# A two-helix minibinder against Noca_0318

The starting design is a 65-residue minibinder that lays two helices against Noca_0318, a nucleoid-associated protein from Nocardioides sp. All structures and outcomes here are computed predictions, not assay results.

Target: MSQNPFEALGGGGFDMNALLQQAQQMQEQLQSAQERLTETVVDGTVAGGAVTVKVNGVGELVGVEIRAGGFDGSDPDDLSDLGDMIIAAYRDAKAQADALAGEALGPLAGGAEGLPGMPGQLGF

Starting design: SVLRDFLARKTARYARIAAESEPGSPAGIAGLVFAAVFGRRLAPVLRQERRWRRRLRRRFGLPPQ

Predicted complex (target, then binder):
Amino acid sequence: MSQNPFEALGGGGFDMNALLQQAQQMQEQLQSAQERLTETVVDGTVAGGAVTVKVNGVGELVGVEIRAGGFDGSDPDDLSDLGDMIIAAYRDAKAQADALAGEALGPLAGGAEGLPGMPGQLGF
Amino acid sequence: SVLRDFLARKTARYARIAAESEPGSPAGIAGLVFAAVFGRRLAPVLRQERRWRRRLRRRFGLPPQ
């Protein structure tokens, strides 16, 4: 079996209209996946929820929530700690967002090979 | 981002398939078509990433670089 996923198209029966229809289907699936990921928000938290960072499935920071009374805004050490906690919460949220994106893209990981009638793919 | 990396890898893969195929062959044509599909999606992803970076800079008063 060829390692080129399109080799079967090189035989008789190549159909440009079917190819373009499959390409349109993949375009729509990719756009839909991007839209769903953009709309889905995950929370990263530290210090029992003292700081919560919200990231969507495409990695966009969409919110930061800081519990009232936990930090003195006039104290440079508290502000430095708050900054560190925001970074840690972001890393937690980002890891969840990356996992979510991996799940959403899993059905599409075959690319053209994941469409009906396409041969399987080898890595990369 | 995972989405960005995925789109870039697939664009490169199908562009390679097209480049390694006989010009005008069905495999070459299909490679070009799917490289365009994945590559066309990459530009909106990059624009979206630039957009939220600009929004953060305005929201927190960061100077432009």
């Amino acid at each position: 079996m060829s390692q080129n996923p399109f080799e079967a198209l090189g035989g008789g029966g190549f159909d440009m209209n079917a190819l373009l229809q499959q390409a349109q289907q993949m375009q729509e699936q990719l756009q839909s996946a991007q839209e769903r990921l953009t709309e889905t928000v995950v929370d990263g938290t530290v210090a029992g929820g003292a700081v919560t960072v919200k990231v969507n499935g495409v990695g966009e920071l969409v919110g930061v929530e800081i519990r009232a009374g936990g930090f003195d805004g006039s104290d440079p050490d508290d502000l430095s700690d708050l900054g560190d906690m925001i970074i840690a919460a972001y890393r937690d949220a980002k890891a969840q967002a990356d996992a979510l994106a991996g799940e959403a893209l899993g059905p599409l990981a075959g690319g053209a090979e994941g469409l009906p009638g396409m041969p399987g793919q080898l890595g990369f | 981002s995972v989405l960005r990396d995925f789109l870039a890898r697939k664009t490169a893969r199908y562009a390679r398939i097209a480049a390694e195929s006989e010009p005008g062959s069905p495999a070459g044509i299909a490679g070009l078509v799917f490289a365009a599909v994945f590559g066309r999606r990459l530009a909106p992803v990059l624009r979206q990433e630039r957009r939220w970076r600009r929004r953060l800079r305005r929201r927190f008063g960061l100077p432009p670089q």

Binder helix 1 runs along target D98 to E113 and reaches target P5 and F6. Helix 2 follows the largely hydrophobic target surface from F14 to L30, passes polar Q31, Q34 and T38, and meets the target's E60–L61 loop.

Each round modifies the reference, the best design so far.

## Around target F6 and A109

Q: For binding, is A27S an upgrade or a downgrade?

A: Neither; a sideways move is predicted. Alanine rests on target F6, whereas serine only grazes target M118 and Q121, so that small contact seems dispensable.

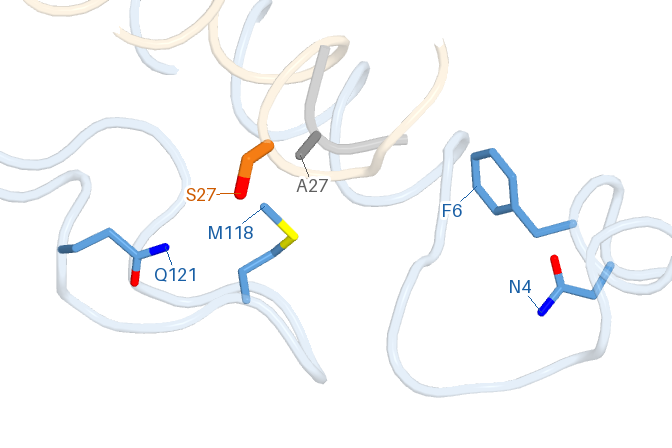
A27S near target F6, M118 and Q121, with the old side chain gray, the new one orange and target residues blue. In every panel, a dashed line is a polar contact in that particular model; only those that persist from model to model count as bonds in the text.

Q: Would the design bind better or worse after I17V/A30F?

A: Neither; it is expected to bind similarly. The shorter valine loses target P5 and F6, while phenylalanine keeps target L19 and trades F6 for L9, A112, L115 and M118. Loss and gain may cancel.

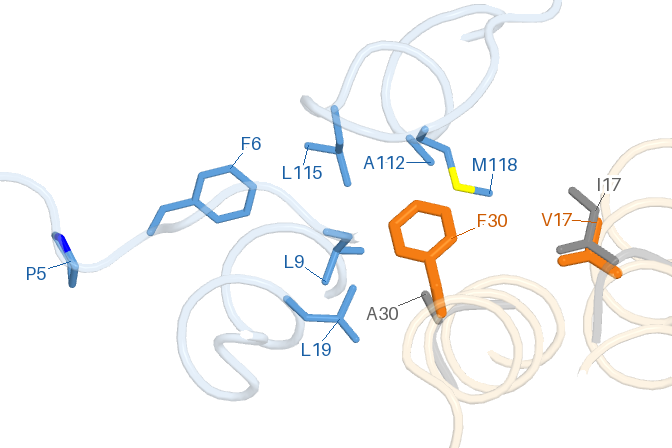
I17V/A30F with target P5, F6, L19 and M118.

Q: Is binding lost with K10E?

A: No, it is predicted to hold. Glutamate gives up lysine's hydrogen bond to the target A109 backbone, but binder R13 picks one up there, perhaps compensating.

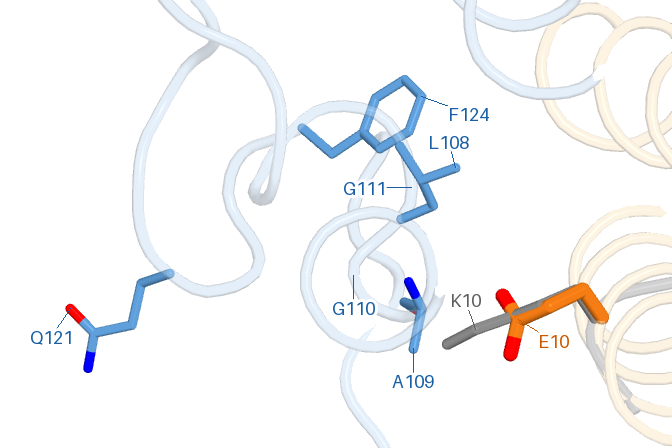
K10E beside target L108, A109 and G110.

## Along helix 2

Q: Is W52H an upgrade or a downgrade?

A: A predicted upgrade, and the new reference. Tryptophan lies against target E60 and L61. Histidine keeps the E60 contact and hydrogen-bonds to the L61 backbone, while binder Q48 gains a hydrogen bond to target E60. A less bulky residue may fit this charged loop better.

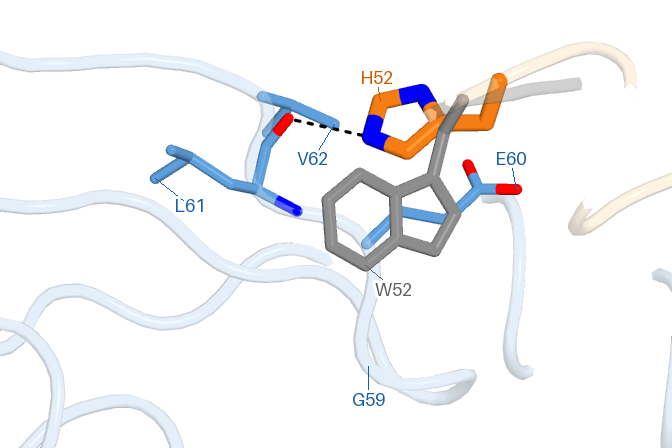
W52H at target E60 and L61.

Q: Would binding be better or worse after R41T?

A: Neither, by prediction. Arginine touches target Q27, L30 and Q31 and hydrogen-bonds to Q34. Threonine keeps only L30, suggesting that arginine's reach brings little net benefit.

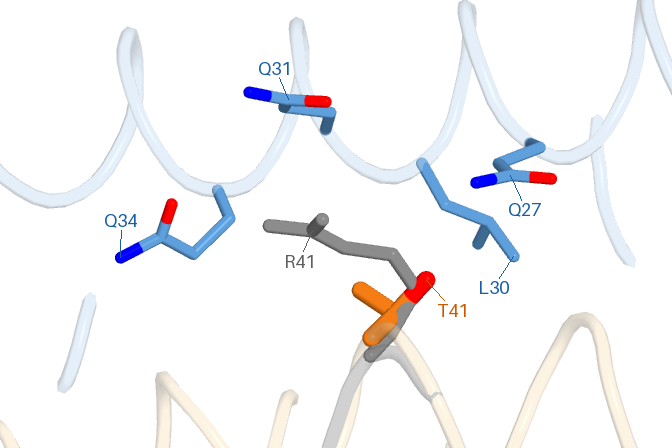
R41T facing target Q27, L30, Q31 and Q34.

Q: Is binding lost with F34M/R41Q?

A: No, predicted binding improves, and both substitutions join the reference. Methionine keeps target A23 and A112, exchanging F6, L19 and Q22 for M26 and G111. Glutamine retains target L30, Q31 and the hydrogen bond to Q34. A flexible hydrophobic chain and a neutral amide may suit this partly oily, glutamine-rich helix, but neither can be credited alone.

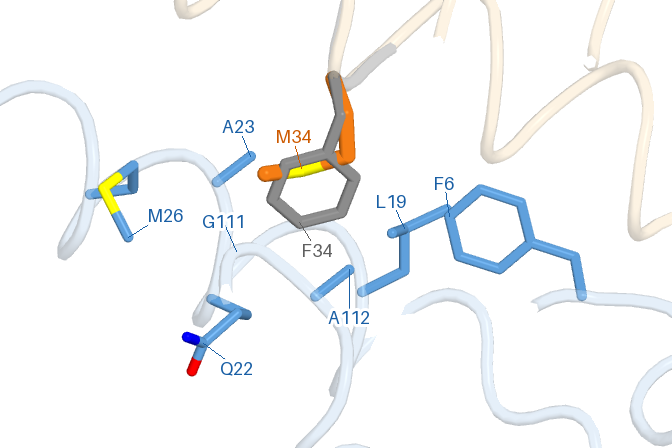
F34M among target L19, A23, M26 and A112.

Q: Is A30H/L46R a step up or down?

A: A sideways step, as modelled. Histidine keeps target L19 and swaps F6 for M118. Binder position 46 makes no lasting contact as either leucine or arginine.

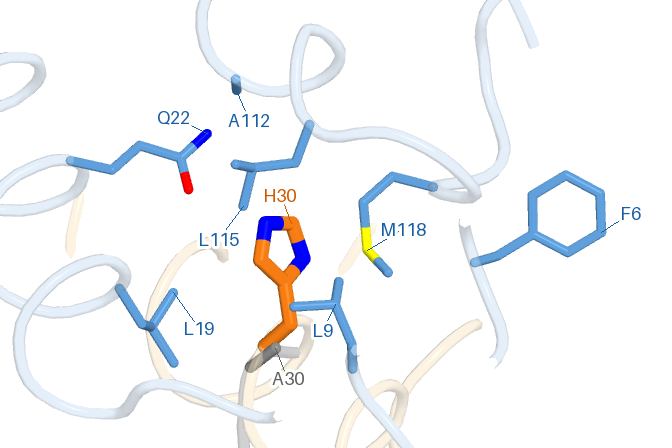
A30H near target F6, L19 and M118.

Q: Would the design bind better or worse after P44K?

A: Better, by prediction, so the reference takes it on. Proline only brushes target Q34, whereas lysine hydrogen-bonds to target Q31. Elsewhere, binder R13 regains a salt bridge with target E113. The new bonds may help, as may removing a proline from within a helix.

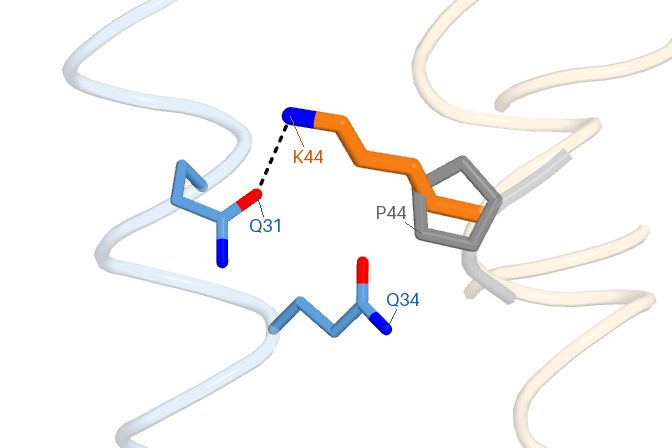
P44K beside target Q31 and Q34.

## Near target D98 and the binder's turn

Q: Is binding lost with V2Y/V33W?

A: Yes, predicted binding declines, and the reference stays. Tyrosine adds target G102 and L105 to valine's D98 and A101, and tryptophan spreads from target L19 to M16 and L20. However, binder helix 1 loses packing against target L108 and A109 and its salt bridge to E113. The added bulk may unseat it, though either substitution could be responsible.

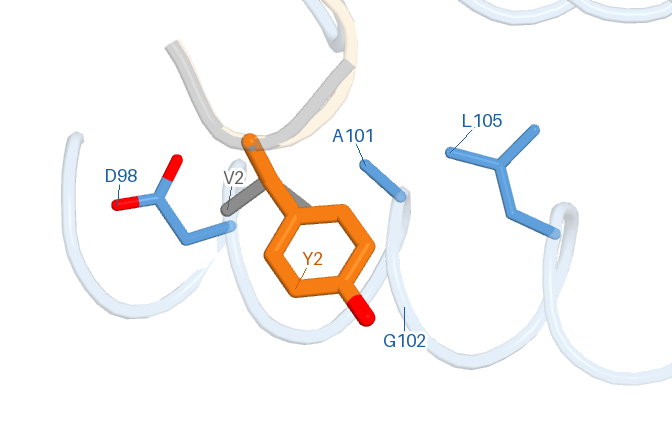
V2Y against target D98, A101, G102 and L105.

Q: Is V2R/A27W an upgrade or a downgrade?

A: Neither, as computed. Arginine touches target D98 and A101 just as valine does. Tryptophan keeps target F6, adds P5, M118 and P119, and hydrogen-bonds to N4. The contacts do not explain the lack of gain.

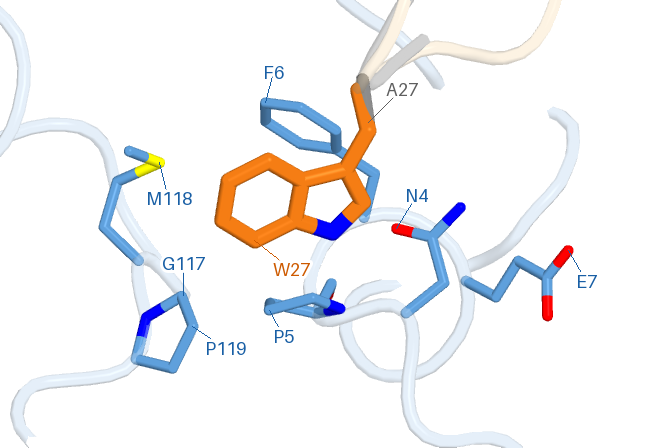
A27W among target N4, P5, F6 and M118.

Q: Would binding strengthen or weaken after S1D/A27E?

A: It is expected to stay similar. Serine skims target V58, while aspartate forms a salt bridge with target K94. Position 27 shifts from target F6 to G117, and binder Y14 also loses target F6, possibly offsetting the new charge pair.

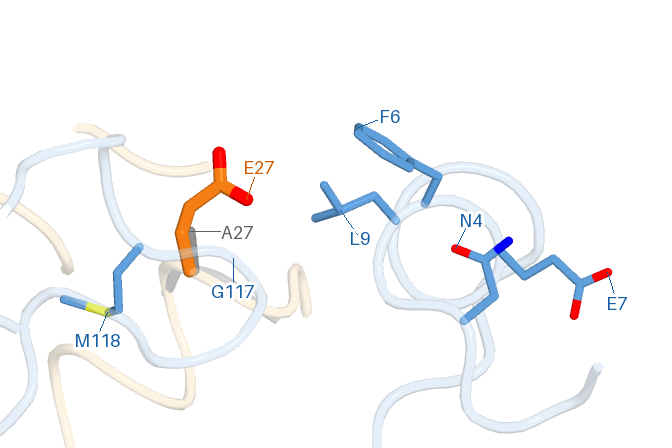
A27E near target F6 and G117.

## The interface rim and helix 1

Q: Is binding lost with H52A?

A: No, it is preserved in the prediction. Alanine still touches target E60 but lacks the hydrogen bond to L61. The earlier gain here may therefore owe more to removing tryptophan than to that bond.

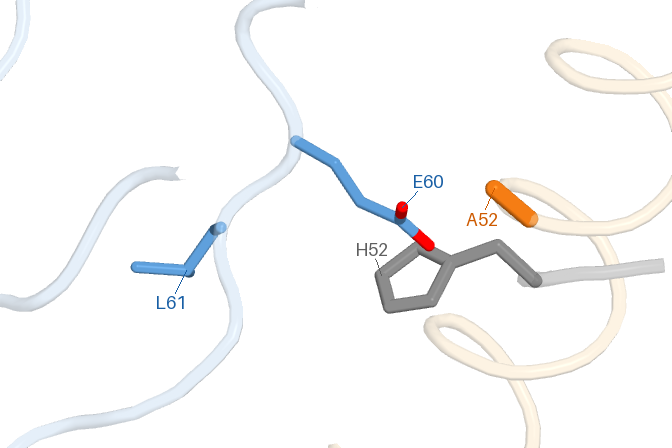
H52A at target E60 and L61.

Q: Is V2H an upgrade or a downgrade?

A: Neither; modelled binding is similar. Both residues sit on target D98 and A101, a site that apparently accepts polar side chains too.

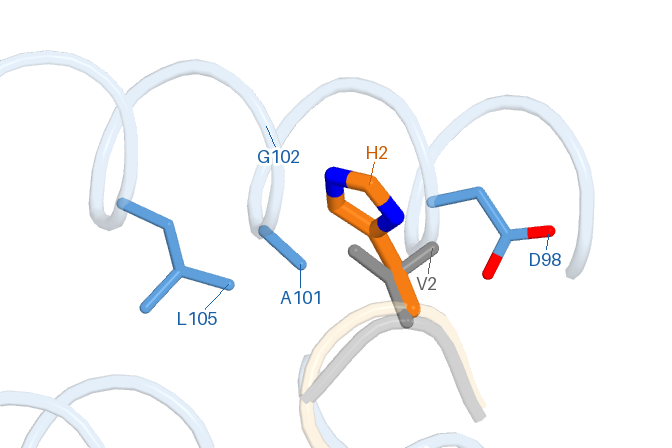
V2H against target D98 and A101.

Q: Would the current reference bind better or worse with K10E?

A: Again, little change is predicted. Glutamate loses the backbone hydrogen bond and scarcely reaches target A109. This time binder R13 supplies no replacement, suggesting that the bond is simply dispensable.

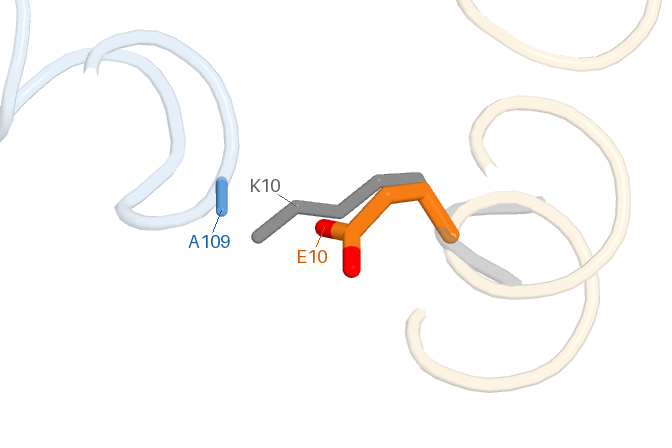
K10E beside target A109.

Q: Is binding lost with L7I/P26K?

A: No, it is expected to hold. Isoleucine loosens leucine's contact with target L30, and lysine keeps proline's contact with target F14 while trading L9 for G117. The reference is unchanged.

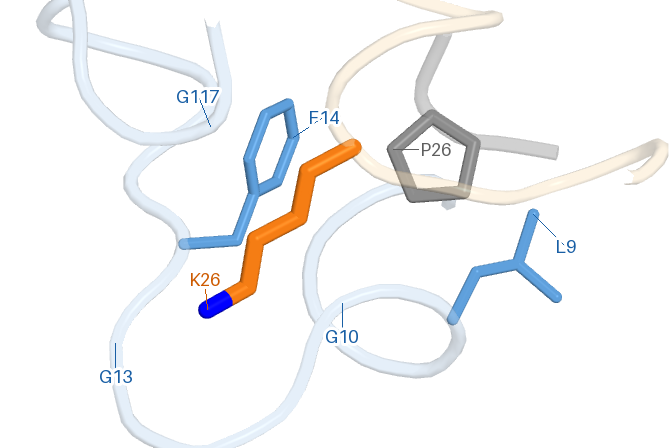
P26K near target L9, F14 and G117.

## The whole interface

The best design carries F34M/R41Q/P44K/W52H. It is predicted to bind far better than the start, with a confidently modelled interface.

Final design: SVLRDFLARKTARYARIAAESEPGSPAGIAGLVMAAVFGRQLAKVLRQERRHRRRLRRRFGLPPQ

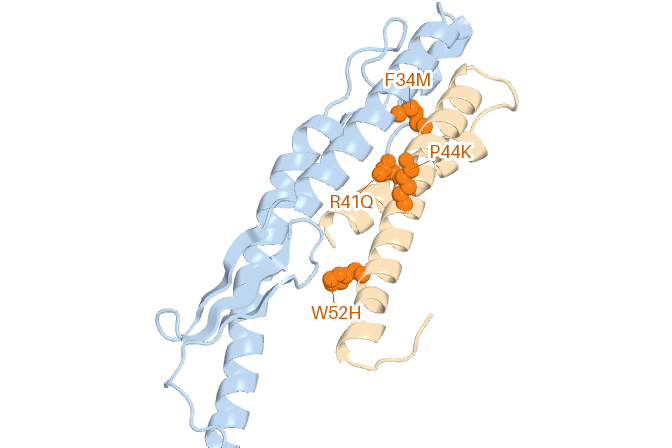
The final complex, with the target pale blue, the binder pale orange and the substituted side chains as orange spheres.

The predictions favor a hydrophobic core flanked by polar contacts. Binder L3 and F6 cover target L105, while binder A30, V33, M34, V37 and F38 line the target helix from L19 to L30. Binder Y14 hydrogen-bonds to target A112 and E113. Most of these positions are never varied, so their importance is inferred from contacts.

Farther along helix 2, the favored design offers hydrogen-bonding side chains: Q41 (introduced together with M34), K44 and Q48, which between them engage target Q31, Q34, T38 and E60. Binder position 52 does well with histidine or alanine, and positions 2, 10 and 27 tolerate varied chemistry.

The predictions argue against proline at binder position 44, tryptophan at 52, and large aromatics at 2 and 33 together. Extra contacts alone do not reliably improve predicted binding to this target.